Scientist: A site that mixes charged and greasy side chains poses a chemical problem: how do you cover the nonpolar surface without burying a charge that has no partner? Here the site belongs to an archaeal PRC-barrel domain-containing protein, and the binder is a nanobody.

The target sequence is: MVPTTFGRELLGRDVVDASNDKLGTMADFCVDMDTGSIVSLLVVIDQGIDPKFLPWPTSEGLLSVPVSEVAKIGSAIQLTR

The starting nanobody is: QVQLQESGGGLVQPGGSLRLSCAASGFTSSVLYSNWVRQAPGEGREWVSSIRWSSGSTYYADSVKGRFTIARDNVKNTLYLLMDSLKSDDTAVYYCARLEKYDSDTGRFKQSWGQGTQVTVSS

The predicted pose of the binder on its target:
């Protein structure tokens, strides 16, 4: 059985890339309404970064990071790249 | 400070190909992402493609996937965009954009734009 947590426990966590550079803060989930699966994390981008410089699209003004990009969820949400 | 200069734009017929280059000169820091962003007349800037400089991982907008290829040359410090199967909708000024880590302790980033190169796809 894999570790699980409540979705609300992830809100507000730092989102960092593979080099431990902070990209932003976890704000919301994007859910597939047909399956109930979480398909992406919605991230408030750090004020110093224009989202046009990052490889993921925005949705509702938030950076939309596919869940497949997540390497590990700990005190920060670490991306694979 | 880094200076970015795009080249390789021009006029091409639908179905044609172009290769854009973006040469970086001046002082640079640790490069995180290099990007192509385009702007059609009267429109906002639209993200096209990115490459993670360290790993070479590539990313593409759905509108260009399968037709465009981003690449980098670490030795020449140059970013490329190979554009095939060009359509009139690809007409735009293409900018390279670079995200660098300026100071790892403060987390500050340096974001640099090039001057742009015009790509026109016209029948």
């Amino acid at each position: 059985m894999v570790p699980t947590t409540f979705g609300r426990e992830l809100l507000g966590r730092d989102v960092v890339d593979a080099s431990n550079d902070k990209l932003g803060t976890m704000a919301d989930f994007c859910v597939d309404m047909d399956t109930g699966s979480i398909v992406s994390l919605l991230v408030v981008i750090d004020q110093g970064i224009d989202p046009k410089f990052l490889p993921w699209p925005t949705s509702e003004g938030l950076l939309s990071v596919p869940v497949s990009e997540v390497a590990k969820i700990g005190s920060a949400i670490q991306l694979t790249r | 400070q880094v200076q970015l200069q795009e080249s390789g734009g021009g006029l091409v017929q639908p179905g044609g190909s172009l290769r854009l280059s973006c040469a970086a000169s001046g002082f640079t820091s640790s490069v995180l992402y290099s990007n192509w962003v385009r702007q059609a007349p009267g429109e906002g800037r639209e993200w096209v493609s990115s490459i993670r400089w360290s790993s070479g991982s590539t990313y593409y907008a759905d509108s260009v996937k399968g037709r465009f290829t981003i690449a980098r040359d670490n030795v020449k410090n140059t970013l490329y965009l190979l554009m095939d199967s060009l359509k009139s909708d690809d007409t735009a000024v293409y900018y390279c954009a670079r995200l660098e880590k300026y100071d790892s302790d403060t987390g500050r980033f340096k974001q640099s734009w090039g001057q742009g190169t015009q790509v026109t796809v016209s029948s």

Colleague: Every structure and binding verdict we discuss comes from computation, with no measurement behind it. Numbering runs sequentially along each chain, without an antibody scheme. Each round changes the nanobody and is compared with the baseline, the best design so far.

Scientist: The starting design has no reliable docking position, so its contacts are unknown. Is predicted binding gained or reduced with S50W/R98S, in binding loops CDR2 and CDR3?

Colleague: Reduced. The pair adds a bulky ring and removes a positive charge, but the docking stays uncertain and neither change can be singled out.

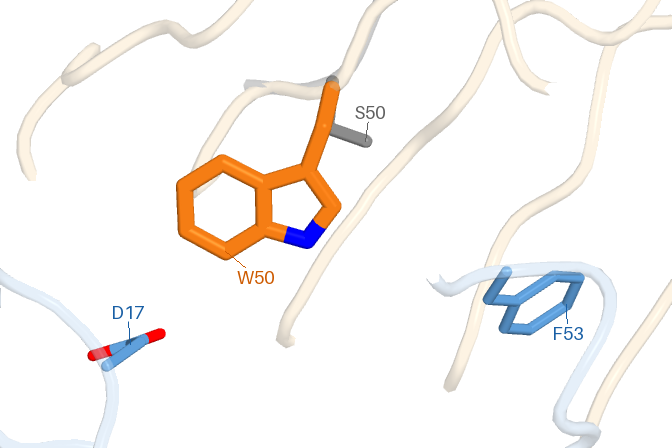
S50W near target D17 and F53, with the old binder laid onto the new pose; the old side chain is gray, the new one orange and target residues blue. Here and below, any dashes link polar atoms that lie close in one sampled model; a bond that most other predictions lack is treated as absent in the text.

Scientist: Back on the starting design, would N35M/Q111L, in CDR1 and CDR3, be a gain or a loss?

Colleague: A predicted loss. Two polar amides become greasy side chains, and the nanobody still finds no convincing place on the target.

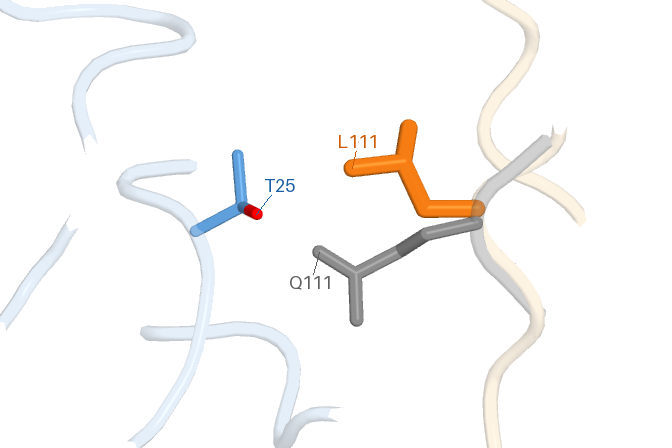
Q111L near target T25, with the old binder laid onto the new pose.

Scientist: What's the binding verdict on Y33M/Q111N, in the same two loops?

Colleague: Unfavorable: weaker predicted binding. CDR1 gives up an aromatic ring and its hydroxyl while the CDR3 amide shortens, but there are no trustworthy contacts to explain the drop.

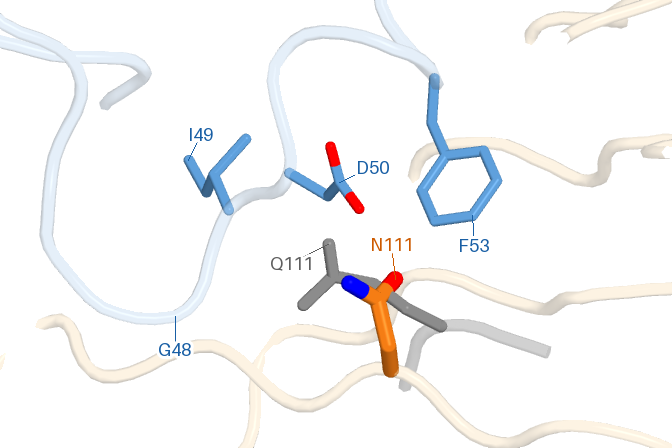
Q111N with target G48, I49, D50 and F53.

Scientist: Is binding gained or reduced with Y59L alone, in CDR2?

Colleague: Reduced, in the prediction. Leucine is hydrophobic but lacks tyrosine's flat ring and hydroxyl. Either might matter, though the placement remains too doubtful to tell.

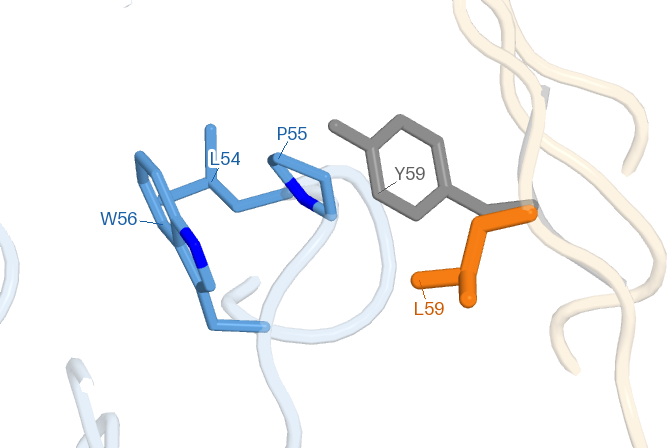
Y59L near target L54, P55 and W56, with the old binder laid onto the new pose.

Scientist: Would R52P/S57H, both in CDR2, be a gain or a loss?

Colleague: A computed loss, again without a settled complex. Proline removes a charge and restricts the backbone, while histidine adds bulk, so several causes are possible.

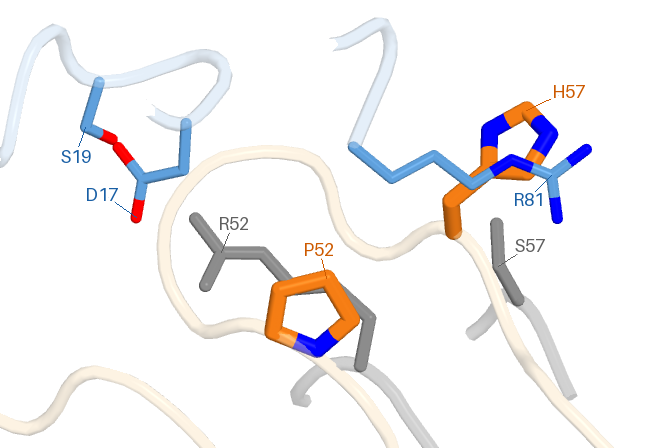
R52P/S57H with target D17, S19 and R81.

Scientist: What's the verdict on W53D in CDR2 together with Q111R in CDR3?

Colleague: Unfavorable: binding is expected to weaken. A large aromatic and a neutral amide both become charged, and no dependable interface emerges.

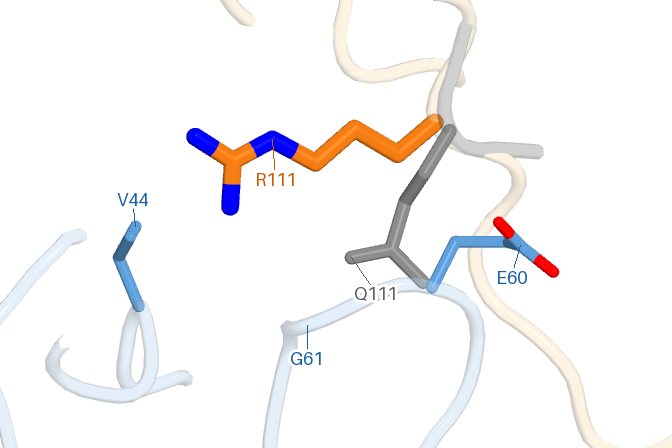
Q111R near target V44, E60 and G61, with the old binder laid onto the new pose.

Scientist: K110R/Q111E keeps a positive charge in CDR3 and puts an acid beside it. Is binding gained or reduced?

Colleague: Predicted binding is reduced. The docking is still unresolved, so I can't tie that to any particular charge pairing.

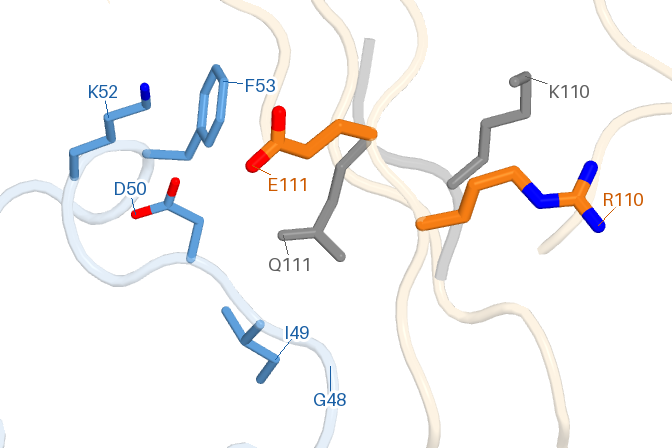
K110R/Q111E with target G48, I49, D50, K52 and F53.

Scientist: Would L32N, which makes a greasy CDR1 position polar, be a gain or a loss?

Colleague: A modelled loss, with no reliable contacts to interpret. None of these changes is kept, and the starting design remains the baseline.

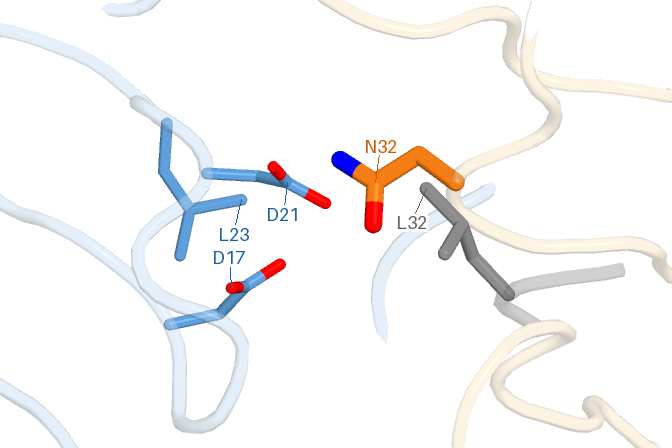
L32N with target D17, D21 and L23.

Scientist: What's the verdict on K101Y, trading a flexible, charged CDR3 side chain for an aromatic one?

Colleague: Favorable: much stronger predicted binding, and it becomes the baseline. The nanobody now has a defined position on the target. Yet Y101 makes no consistent contact there, so direct interactions don't explain the gain. An effect on the loop's shape is one possibility.

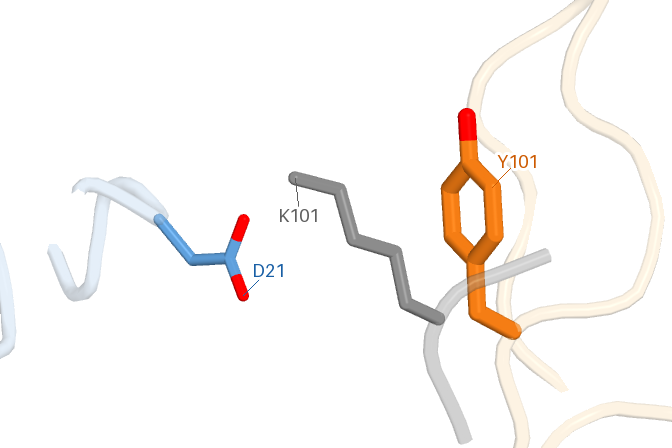
K101Y with target D21.

Scientist: In this baseline, binder Q111 hydrogen-bonds to the backbone of target G48 and D50 and rests against I49 and F53. Is binding gained or reduced with Q111R?

Colleague: Sharply reduced, by prediction, and the docking becomes uncertain again. Arginine is longer and charged, and its side chain cannot accept hydrogen bonds, so it probably fits poorly where the amide sits.

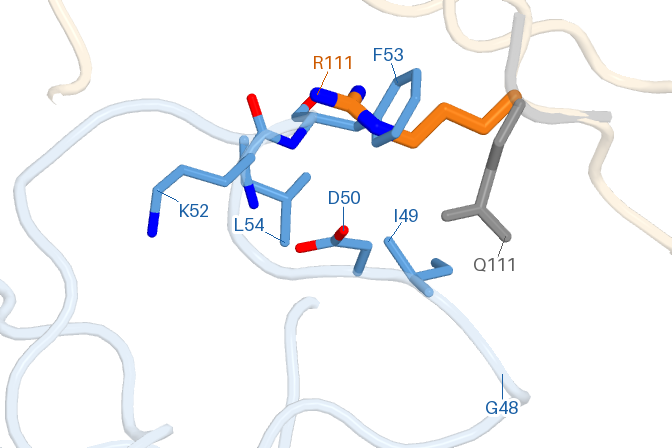
Q111R laid onto the earlier pose, with target G48, I49, D50, K52, F53 and L54.

Scientist: F109, in CDR3, lies against target Q47 and I49. Would F109V be a gain or a loss?

Colleague: A large predicted loss, leaving no clear binding position. Valine is still hydrophobic, but it is short and branches near the backbone, so it may fail to reach the surface that phenylalanine covers. The baseline still carries only K101Y.

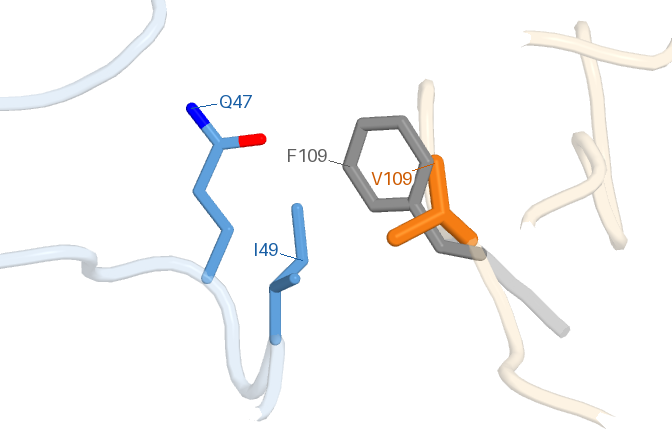
F109V laid onto the earlier pose, with target Q47 and I49.

Scientist: S57 in CDR2 only grazes target R81, while binder Q111 has those backbone hydrogen bonds and its contacts with target I49 and F53. What's the verdict on S57A/Q111G?

Colleague: Favorable: stronger predicted binding, and both changes carry forward. A57 still just brushes R81, and G111 gives up the hydrogen bonds, keeping a faint contact with target F53. Elsewhere, binder Y33 gains a hydrogen bond to target D17, binder L32 meets target D21, and framework V37 meets target K52. Removing the glutamine side chain may let the whole face settle better, although this round doesn't separate the two changes.

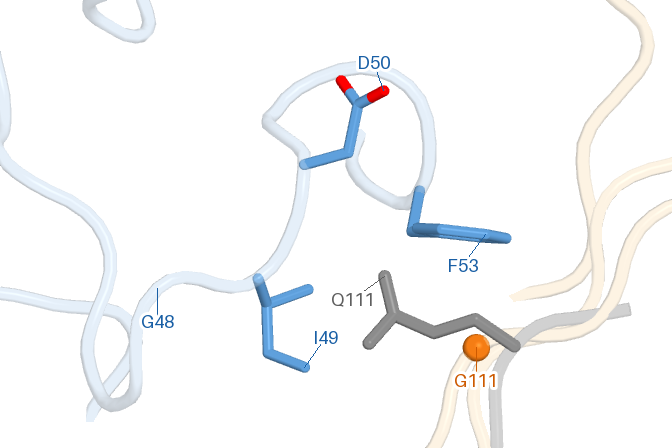
Q111G with target G48, I49, D50 and F53.

Scientist: In CDR3, G107 lightly touches target Q47, and R108 leans on the same residue. Is binding gained or reduced with G107A/R108E?

Colleague: Greatly reduced, in the model, with no reliable docking left, so both are dropped. Alanine may disfavor a backbone turn that glycine allows, or the charge reversal may be unwelcome on an acid-rich target. Either could be enough.

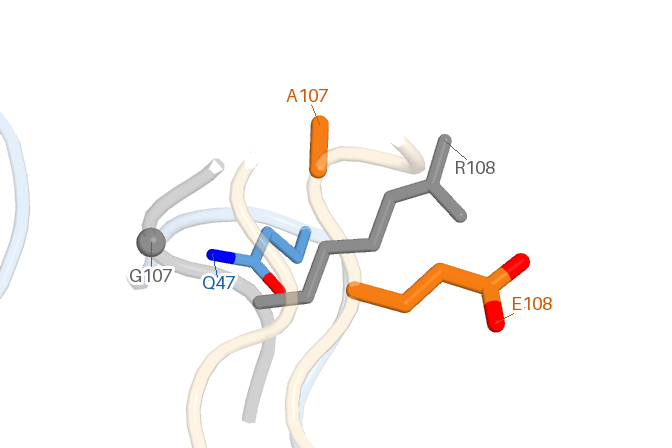
G107A/R108E laid onto the earlier pose, with target Q47.

Scientist: In the current baseline, binder Y101 touches and hydrogen-bonds to target D21, and the backbone of binder F109 hydrogen-bonds to target Q47. Would Y101K/F109M be a gain or a loss?

Colleague: A predicted gain, and this is the new baseline. The restored K101 forms a salt bridge with D21, while M109 keeps the backbone bond and also nestles against Q47. These plausibly outweigh two lost contacts, binder L32 with target D21 and binder R108 with target Q47, though the credit can't be divided. Methionine offers reach and flexibility that valine lacks. Notice too that the tyrosine that helps so much in the starting design is dispensable here, which suggests that a residue's value depends on its surroundings.

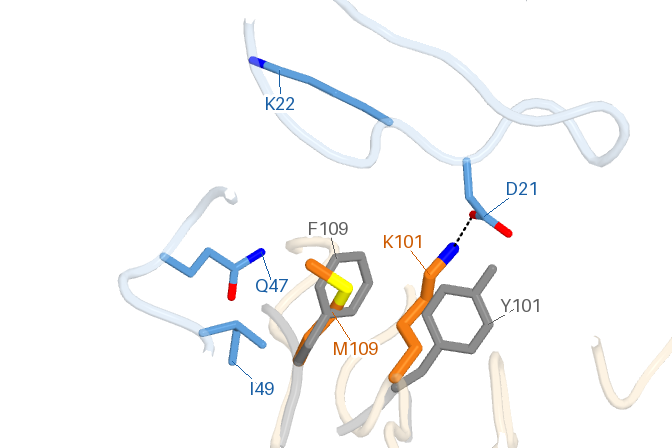
Y101K/F109M with target D21, K22, Q47 and I49.

Scientist: Binder K110 now skims target I49, and binder G111 skims I49 and F53. What's the verdict on K110R/G111Q?

Colleague: Unfavorable: weaker computed binding, so the baseline stands. R110 finds no lasting partner. Q111 recovers its hydrogen bonds to the backbone of target G48 and D50 and its contacts with I49 and F53, and binder M109 also reaches I49. However, binder L99 loses its packing against target I49 and L54, and the backbone of binder G107 loses a hydrogen bond to target Q47. Glutamine may win local contacts at the expense of the rest of the loop. That fits the earlier gain with glycine, but K110R could contribute too.

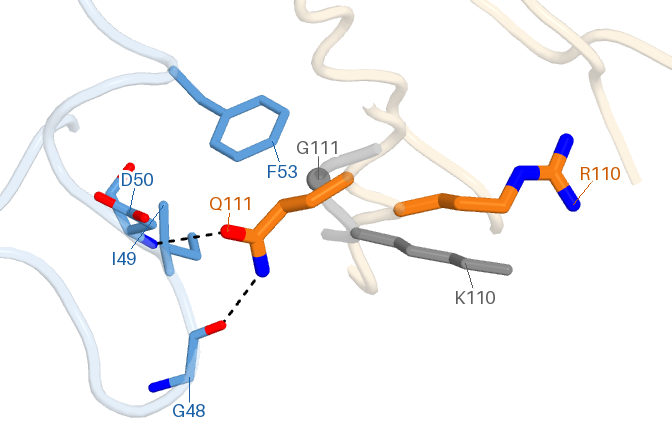
K110R/G111Q with target G48, I49, D50 and F53.

Scientist: Y59 in CDR2 lies across target P55, W56 and R81, and A97 at the base of CDR3 sits against target F53. Is binding gained or reduced with Y59Q/A97I?

Colleague: Predicted binding is heavily reduced, and the complex is no longer well defined. Glutamine probably can't replace the broad ring, and isoleucine may crowd target F53. The earlier loss with Y59L also argues for tyrosine, without proving it responsible here. Neither change is kept.

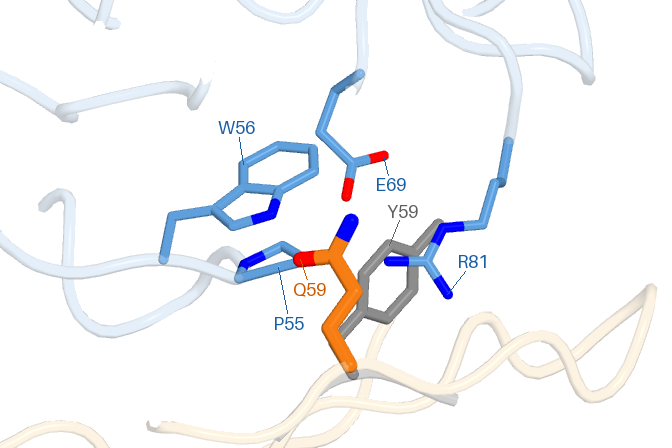
Y59Q laid onto the earlier pose, with target P55, W56, E69 and R81.

Scientist: Y33 in CDR1 hydrogen-bonds to target D17 and contacts L54 and P55, while binder A97 still sits against target F53. Would Y33F/A97L be a gain or a loss?

Colleague: A large predicted loss, and the nanobody shifts. Lacking the hydroxyl, F33 loses the D17 bond, though it contacts target L54, P55 and W56. L97 still meets target F53, now joined by binder V37 and R45, and binder L32 regains target D21. But binder N35 loses both its packing against target F53 and its hydrogen bond to that residue's backbone, and V37 leaves target K52. The missing hydroxyl, the larger leucine or both probably upset a fit that the extra nonpolar contacts cannot make up for.

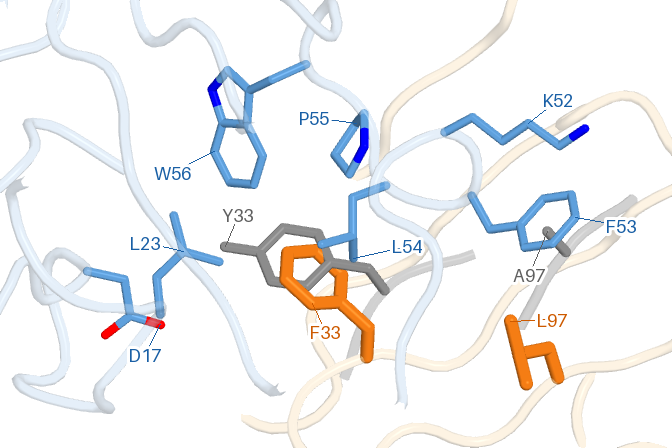
Y33F/A97L with target D17, L23, K52, F53, L54, P55 and W56.

Scientist: Which design comes out best overall?

Colleague: The baseline from the Y101K/F109M round. With lysine restored, it differs from the start by S57A/F109M/Q111G. It has a confidently modelled interface and is predicted to bind far better than the start.

Its sequence is: QVQLQESGGGLVQPGGSLRLSCAASGFTSSVLYSNWVRQAPGEGREWVSSIRWSSGATYYADSVKGRFTIARDNVKNTLYLLMDSLKSDDTAVYYCARLEKYDSDTGRMKGSWGQGTQVTVSS

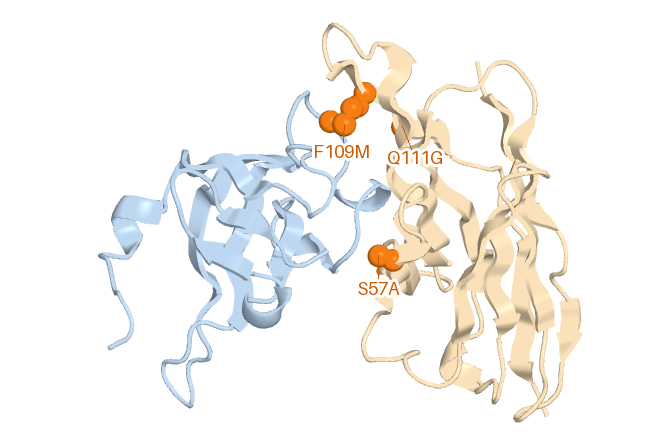
The final complex, with the target pale blue, the binder pale orange and the side chains that differ from the start as orange spheres.

Scientist: So what does this target want from a binder?

Colleague: The predictions favor a close nonpolar fit over target I49 and the stretch from K52 to P57. Binder A97, L99 and framework W113 surround target F53, while binder Y33, W47, S50 and Y59 cover target P55. Tyrosine looks suitable at 59 for its broad ring, and at 33 because it also bonds to target D17. The amide of binder N35 holds the backbone of target F53.

They also favor positive partners for the target's acids: binder R52 pairs with D17 and D21, and binder K101 with D21. In CDR3, the preferred combination is a small alanine at 97, glycine at 107 and 111, and a long hydrophobic side chain at 109, with the backbones of 107 and 109 bonding to target Q47.

The predictions argue against arginine at 111, valine at 109 and removing the ring at 59. More tentatively, since these come only in pairs, they disfavor bulk at 97, losing the hydroxyl at 33, and G107A/R108E. Above all, they favor side chains that let the whole binding face fit, even when that costs one residue its own hydrogen bonds.